Engineer: What surface of the target does the binder cover?

Analyst: The target is a Gp49 family protein from Neobacillus cucumis. A helical minibinder of 94 residues covers a largely hydrophobic patch formed by strands and a short helix, with polar and charged residues around its rim.

Engineer: The target sequence is: MRVYQVKGTSNKVELLEMMGNGKVKVRDLYTNEVIEIPQSAFQMAFEPASLSVEDYKKIKEPEWTSQSSRMEAESVLEKSHMEIVELFGNCTIVAVQLHNGYVLVESYICNDSSEYNRDQNVQQCLEQIKKKIFDLETYKLQSANLQELE

The starting binder sequence is: SAMRQAFVNKMAEAAKTSPDEGMDMAKAFVRINRIASRDPEEFLKNAIDFINAALDMLDNVDKSELPEKTIKKAKRRLRRIKRKLQRMLEEVRN

Predicted complex (target, then binder):
Amino acid sequence: MRVYQVKGTSNKVELLEMMGNGKVKVRDLYTNEVIEIPQSAFQMAFEPASLSVEDYKKIKEPEWTSQSSRMEAESVLEKSHMEIVELFGNCTIVAVQLHNGYVLVESYICNDSSEYNRDQNVQQCLEQIKKKIFDLETYKLQSANLQELE
Amino acid sequence: SAMRQAFVNKMAEAAKTSPDEGMDMAKAFVRINRIASRDPEEFLKNAIDFINAALDMLDNVDKSELPEKTIKKAKRRLRRIKRKLQRMLEEVRN
């Protein structure tokens, strides 16, 4: 768990992801709120931190990067229907219908056909699908509690 | 505070690249302030103070660095956010 705190406070967060678009995804450890902010804003406002014994009494379950969050998404995936399609000699498509009927689709396109590996491509697609399952659950929680300003 | 002023300065700098990046910095401060402040009244007061500081910065920005039309648009968006925050603060107090 990559733990930071807001400078000048003891309010702890987890750095979830450094996104490729110059933004970072951060989870409030006490409310499970997830925010996306510019990387420069993160650098200005947060400093590395560690969890105390008192913190462990107050924090909520870690998010996607935790073993438990990944296992929960994997459990949902195990109950789902899956179809795998290979096209053009370089493309793997994985489609998953969740137990509630919701459909998630991921694809992987290998630019070098000599490196094409169906099983690796399927696992890559499944990792993205599991992340989407987790993001859907996070969105549901945020929609219930989070007010965002434009 | 020093963090509030740093975000105001960074917001102005980002706005030179694009107005949307400037607004992204402003939104970031509000979101970070929500994490830092557990008291809803404190959060809203700090957010309003930030918006006032940003408006003051825009009053003093060099027009050669930002087009006047961009400045006016940013001020209008910030004032709209401020009014929303002020209504929320009144609700918390009542």

Analyst: Every structure and binding outcome here comes from a predictive model, and none is measured. Each variant is compared with the template, meaning the best design so far. All mutations are in the binder, and I identify target residues as such.

Engineer: What happens with A36L and I81A together?

Analyst: Ala36 rests against target Val6, and its backbone hydrogen-bonds to target Asn11; Ile81, in helix 4, grazes target Leu149. The variant is a much poorer predicted binder, with no reliable placement on the target. Leucine may crowd a tight spot, or alanine may weaken the binder's own packing.

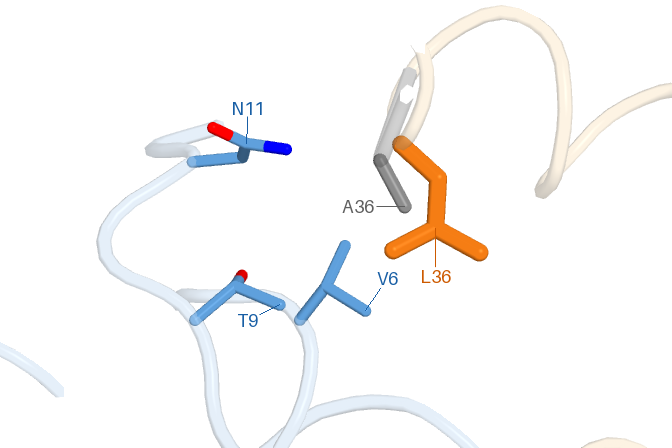
A36L is shown near target Val6, Thr9 and Asn11, with the old side chain gray, the new one orange and target residues blue. The close-ups each come from a single predicted structure, whose polar contacts are dashed; the text follows the consensus of the predictions, so the two can differ.

Engineer: And I32M?

Analyst: Ile32, in helix 2, nestles among target Val6, Ile37, Ala41, Ala45 and Phe46. Methionine is expected to hurt greatly. The model cannot settle on a bound arrangement, which suggests that this pocket needs a particular shape as well as hydrophobicity.

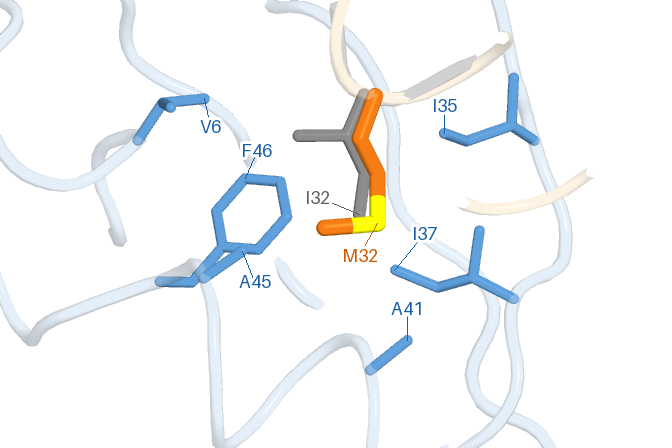
I32M is shown among target Val6, Ile37, Ala41, Ala45 and Phe46.

Engineer: How about R31K with S37F?

Analyst: Arg31 lies against target Ile35 and hydrogen-bonds to the backbone of target Glu36; Ser37, in a loop, brushes target Asn11. This variant is a better predicted binder and becomes the template. Lys31 and Phe37 make the same contacts as their predecessors, so these do not explain the gain, and neither mutation can take sole credit.

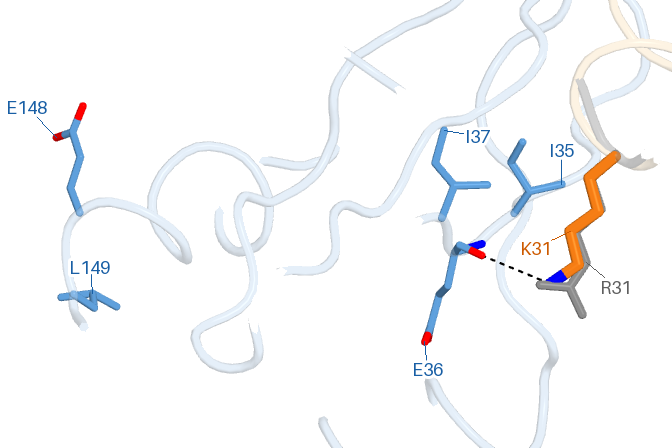
R31K is shown beside target Ile35, Glu36 and Ile37.

Engineer: What do M3E and I32V do?

Analyst: Met3, in helix 1, touches target Lys7 and Ala45, while Ile32 fills its pocket. By the model, the variant is less likely to bind. Glu3 only skims target Lys7, and Val32 keeps just target Ala45 and Phe46, although Lys31 gains target Ile37. Lost hydrophobic contact at either mutated position could be responsible.

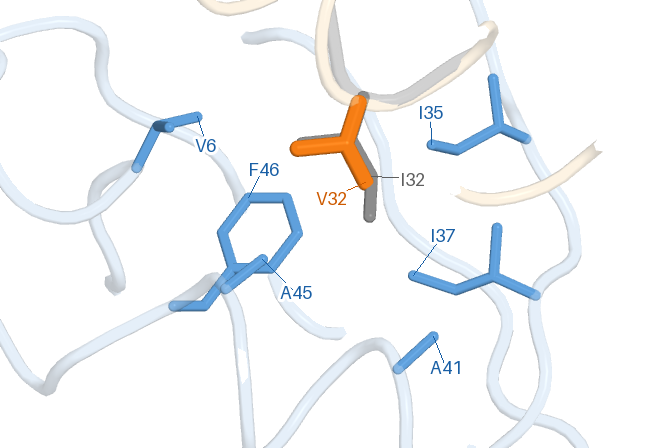
I32V is shown with target Val6, Ile37, Ala41, Ala45 and Phe46.

Engineer: What about A54V?

Analyst: Ala54, in helix 3, has no consistent contact with the target. The mutation is expected to hurt. Valine makes none either, so contacts offer no explanation; its branched side chain may suit the helix less well.

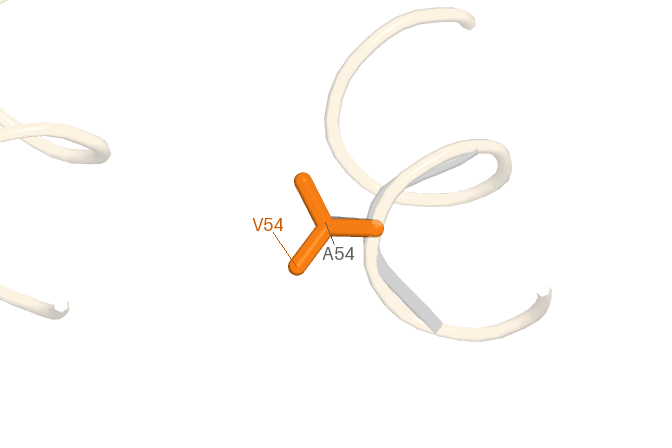
A54V is shown with the old binder overlaid on the new pose and no target residue close enough to draw.

Engineer: And M25Y with A28R?

Analyst: Both sit in helix 2, Met25 against target Pro38 and Ala41, and Ala28 against target Ile37. The model finds this variant far less likely to bind and gives it no dependable pose. Either larger side chain might obstruct the helix's close approach, and arginine also brings charge to a hydrophobic surface.

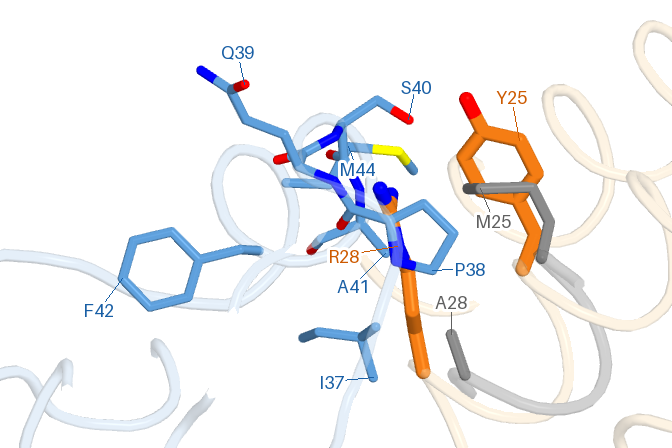
M25Y and A28R are overlaid on the earlier design's pose near target Ile37, Pro38 and Ala41.

Engineer: How does M3Q with R34N fare?

Analyst: Met3 contacts target Lys7 and Ala45, and Arg34 forms a salt bridge with target Glu33. The result is a much poorer predicted binder whose position on the target is uncertain. Neutral asparagine cannot form that bridge and glutamine is more polar than methionine, so either could contribute.

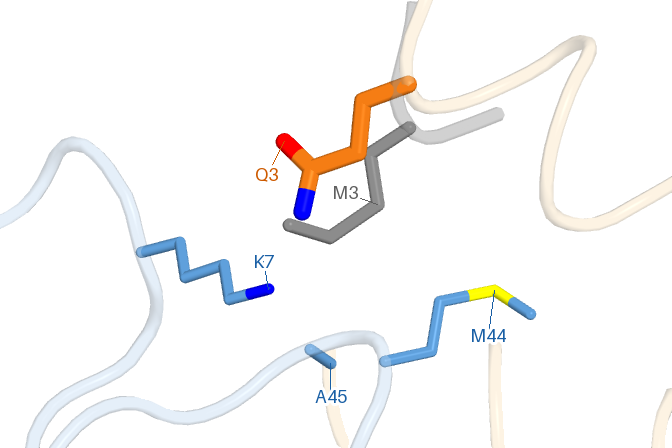
M3Q is shown near target Lys7, Met44 and Ala45.

Engineer: What does A6Y do?

Analyst: Ala6, in helix 1, only just reaches target Met44. Tyrosine makes a poorer predicted binder. Its ring does lie against that methionine, so the contacts leave the decline unexplained. A fuller contact is not necessarily a favorable one.

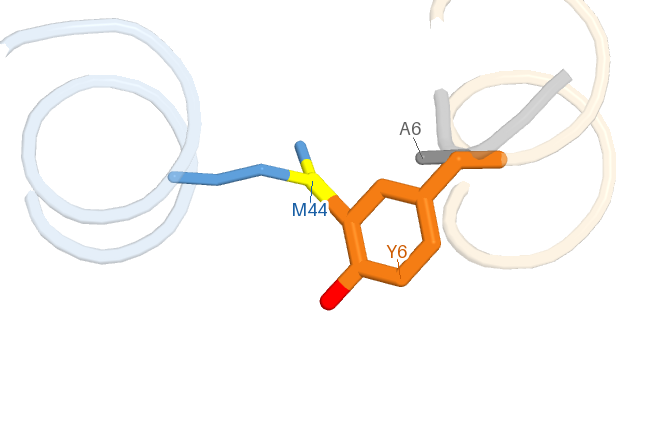
A6Y is shown beside target Met44.

Engineer: And D24S with F37Y?

Analyst: Asp24 forms a salt bridge with target Lys23, and Phe37 lightly touches target Asn11. Together the mutations are expected to hurt. Ser24 loses the bridge and merely grazes target Pro38, while Tyr37 keeps the same faint contact. The lost charge pair is a plausible cause, though this variant does not isolate it.

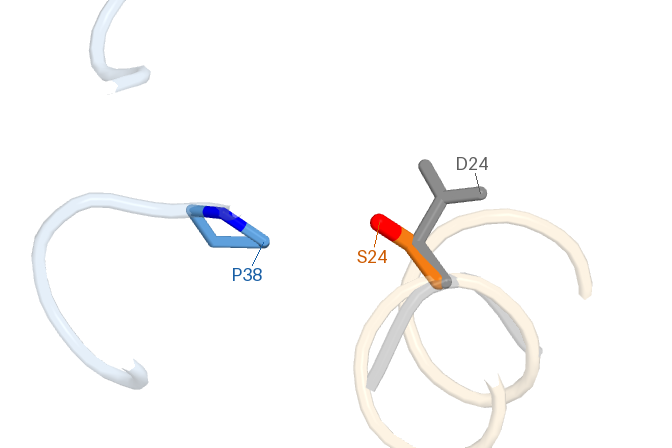
D24S is shown near target Pro38, with the old binder overlaid on the new pose.

Engineer: What does I32M do in the template carrying Lys31 and Phe37?

Analyst: Ile32 has the same pocket partners as at the start. Methionine again leaves the design far less likely to bind, by the model. No convincing complex emerges, perhaps because a longer, flexible chain cannot reproduce isoleucine's compact fit.

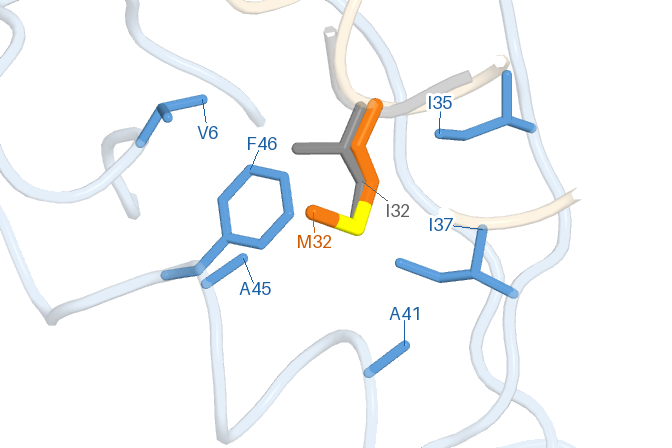
I32M is shown amid target Val6, Ile37, Ala41, Ala45 and Phe46.

Engineer: How about R38L?

Analyst: In this template, the loop residue Arg38 has only glancing contact with target Asn11 and Tyr30. The variant is a poorer predicted binder. Leu38 holds no lasting contact, suggesting that this polar rim prefers arginine's reach or charge.

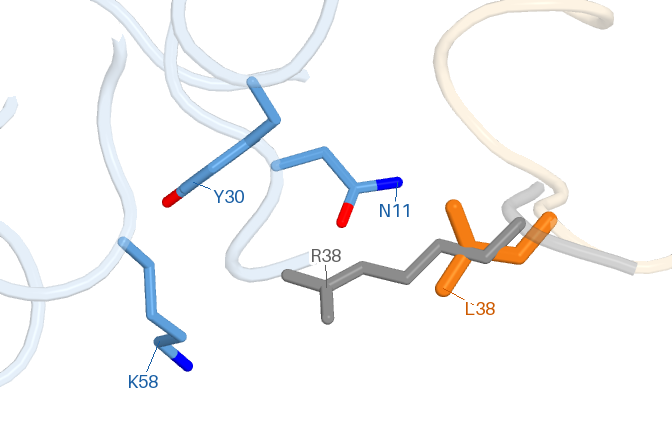
R38L is shown with target Asn11, Tyr30 and Lys58.

Engineer: And I32N?

Analyst: Ile32 sits in the hydrophobic cluster around target Val6 and Phe46. Asparagine is expected to hurt severely, and the model cannot place the binder with confidence. Burying an amide without hydrogen-bond partners is probably costly.

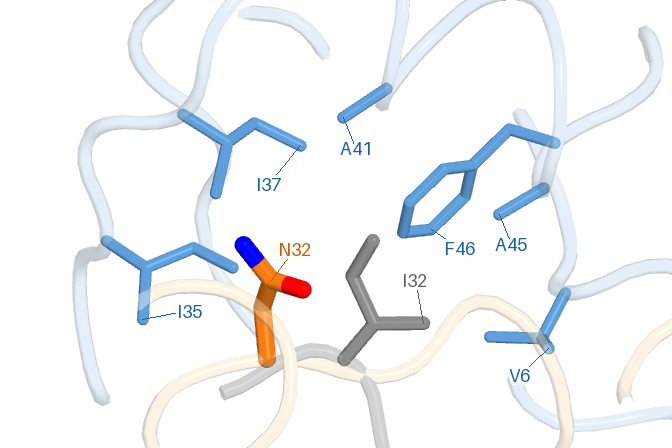
I32N is overlaid on the earlier design's pose among target Val6, Ile37, Ala45 and Phe46.

Engineer: What comes of F7I with D24L?

Analyst: Phe7, in helix 1, spans target Ala41, Met44 and Ala45, while Asp24 pairs with target Lys23. This is a far poorer predicted binder. Ile7 retains only target Met44, and Leu24 just brushes target Pro38. Ala28 gains target Pro38 and Lys31 gains target Ile37, but these apparently cannot offset the lost ring and salt bridge.

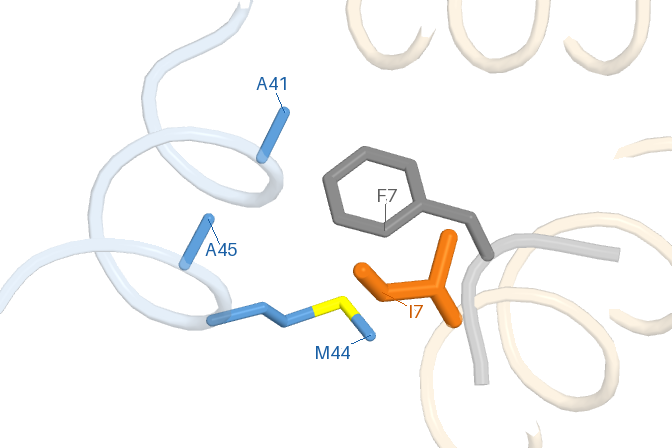
F7I is shown against target Ala41, Met44 and Ala45.

Engineer: What about K31E?

Analyst: Lys31 leans on target Ile35 and hydrogen-bonds to the backbone of target Glu36. With glutamate, the model makes binding much less likely. The packing survives, but the hydrogen bond disappears. Glutamate cannot donate that bond, and nearby acidic target residues may repel it.

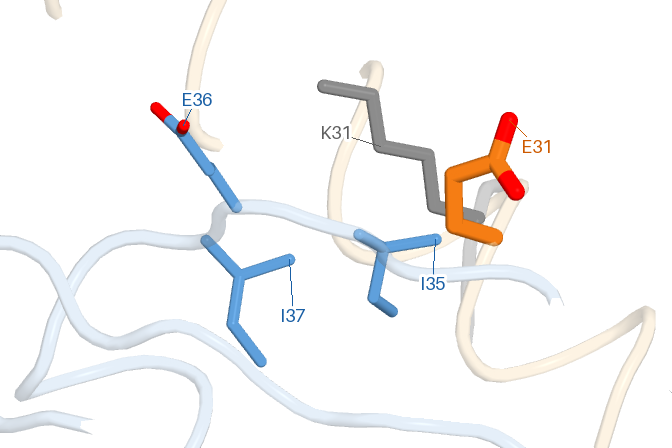
K31E is shown beside target Ile35, Glu36 and Ile37.

Engineer: And F7I alone?

Analyst: Phe7 covers target Ala41, Met44 and Ala45. Isoleucine is expected to hurt. It keeps only target Met44, and although Phe29 gains target Ala41, Met3 loses target Ala45, Asp24 its salt bridge and Lys31 its hydrogen bond. The ring may therefore help seat the whole binder. The decline is smaller than with D24L included, suggesting that Leu24 carries its own cost.

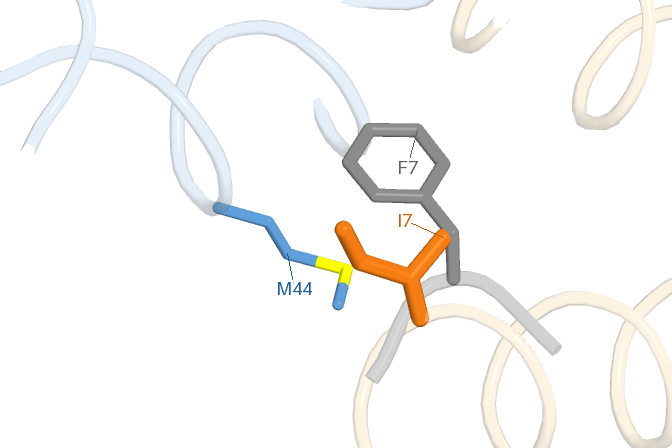
F7I is shown near target Met44, with the old binder overlaid on the new pose.

Engineer: What does A74L do?

Analyst: Ala74, in helix 4, has no persistent target contact. By the model, this variant is more likely to bind, and it becomes the template. Leu74 also stays off the target, so direct contact does not explain the gain. Leucine may steady the binder's own helical packing.

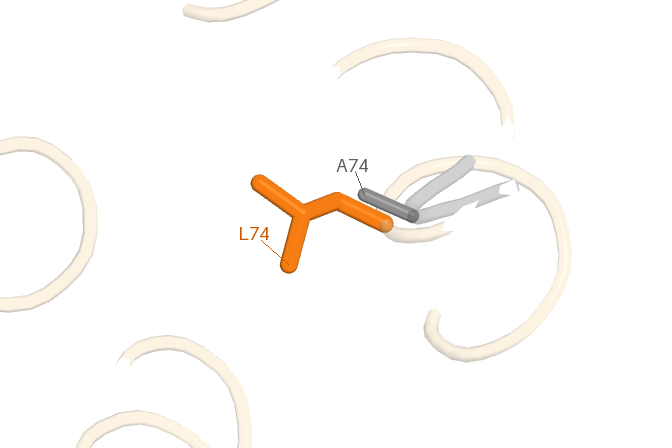
A74L is shown with the old binder overlaid on the new pose and no target residue near enough to draw.

Engineer: How about I32V with R38M?

Analyst: Ile32 now touches target Val6, Ile37, Ala45 and Phe46, while Arg38 rests on target Asn11 and forms a salt bridge with target Asp28. The pair yields a poorer predicted binder. Val32 loses target Ile37, which Lys31 picks up, and Met38 makes no stable contact. An underfilled pocket, the missing charge or both could account for it.

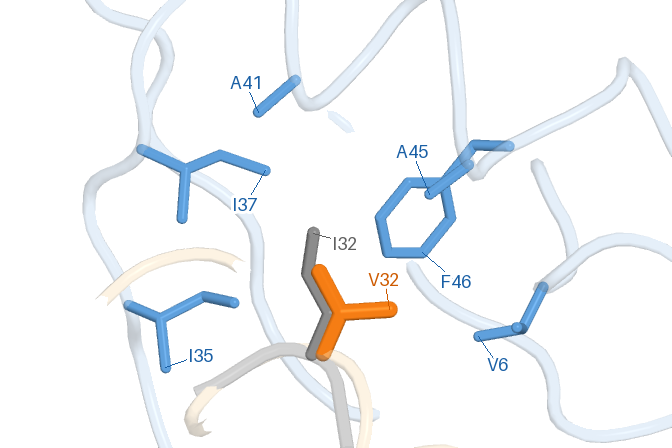
I32V is shown among target Val6, Ile37, Ala45 and Phe46.

Engineer: Which design is best overall?

Analyst: The one carrying R31K, S37F and A74L. It is a much better predicted binder than the starting design, and its interface is modelled with confidence. Its sequence is: SAMRQAFVNKMAEAAKTSPDEGMDMAKAFVKINRIAFRDPEEFLKNAIDFINAALDMLDNVDKSELPEKTIKKLKRRLRRIKRKLQRMLEEVRN

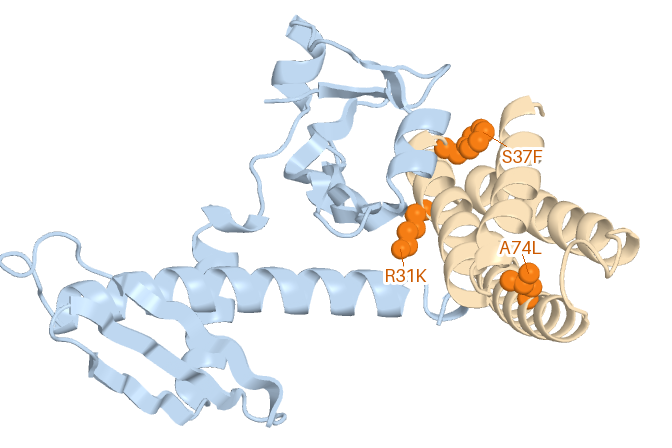
The final complex is shown with the target pale blue, the binder pale orange and the side chains that differ from the start as orange spheres.

Engineer: What does this target want from a binder?

Analyst: The predictions favor a closely fitted hydrophobic center: isoleucine at binder position 32, in the pocket around target Val6 and Phe46, and phenylalanine at 7, across target Ala41, Met44 and Ala45. At the rim, they favor a positively charged hydrogen-bond donor at 31 and arginine at 38. Paired mutations give less direct support for keeping Asp24 and Arg34 opposite target Lys23 and Glu33, methionine at 3 and 25, and small residues at 28 and 36. Away from the interface, the model prefers alanine at 54 and leucine at 74.

The changes to avoid, by these predictions, are a longer or polar residue at 32, and probably a smaller one; an acid at 31; a hydrophobic replacement at 38; loss of the ring at 7; and a bulky tyrosine at 6.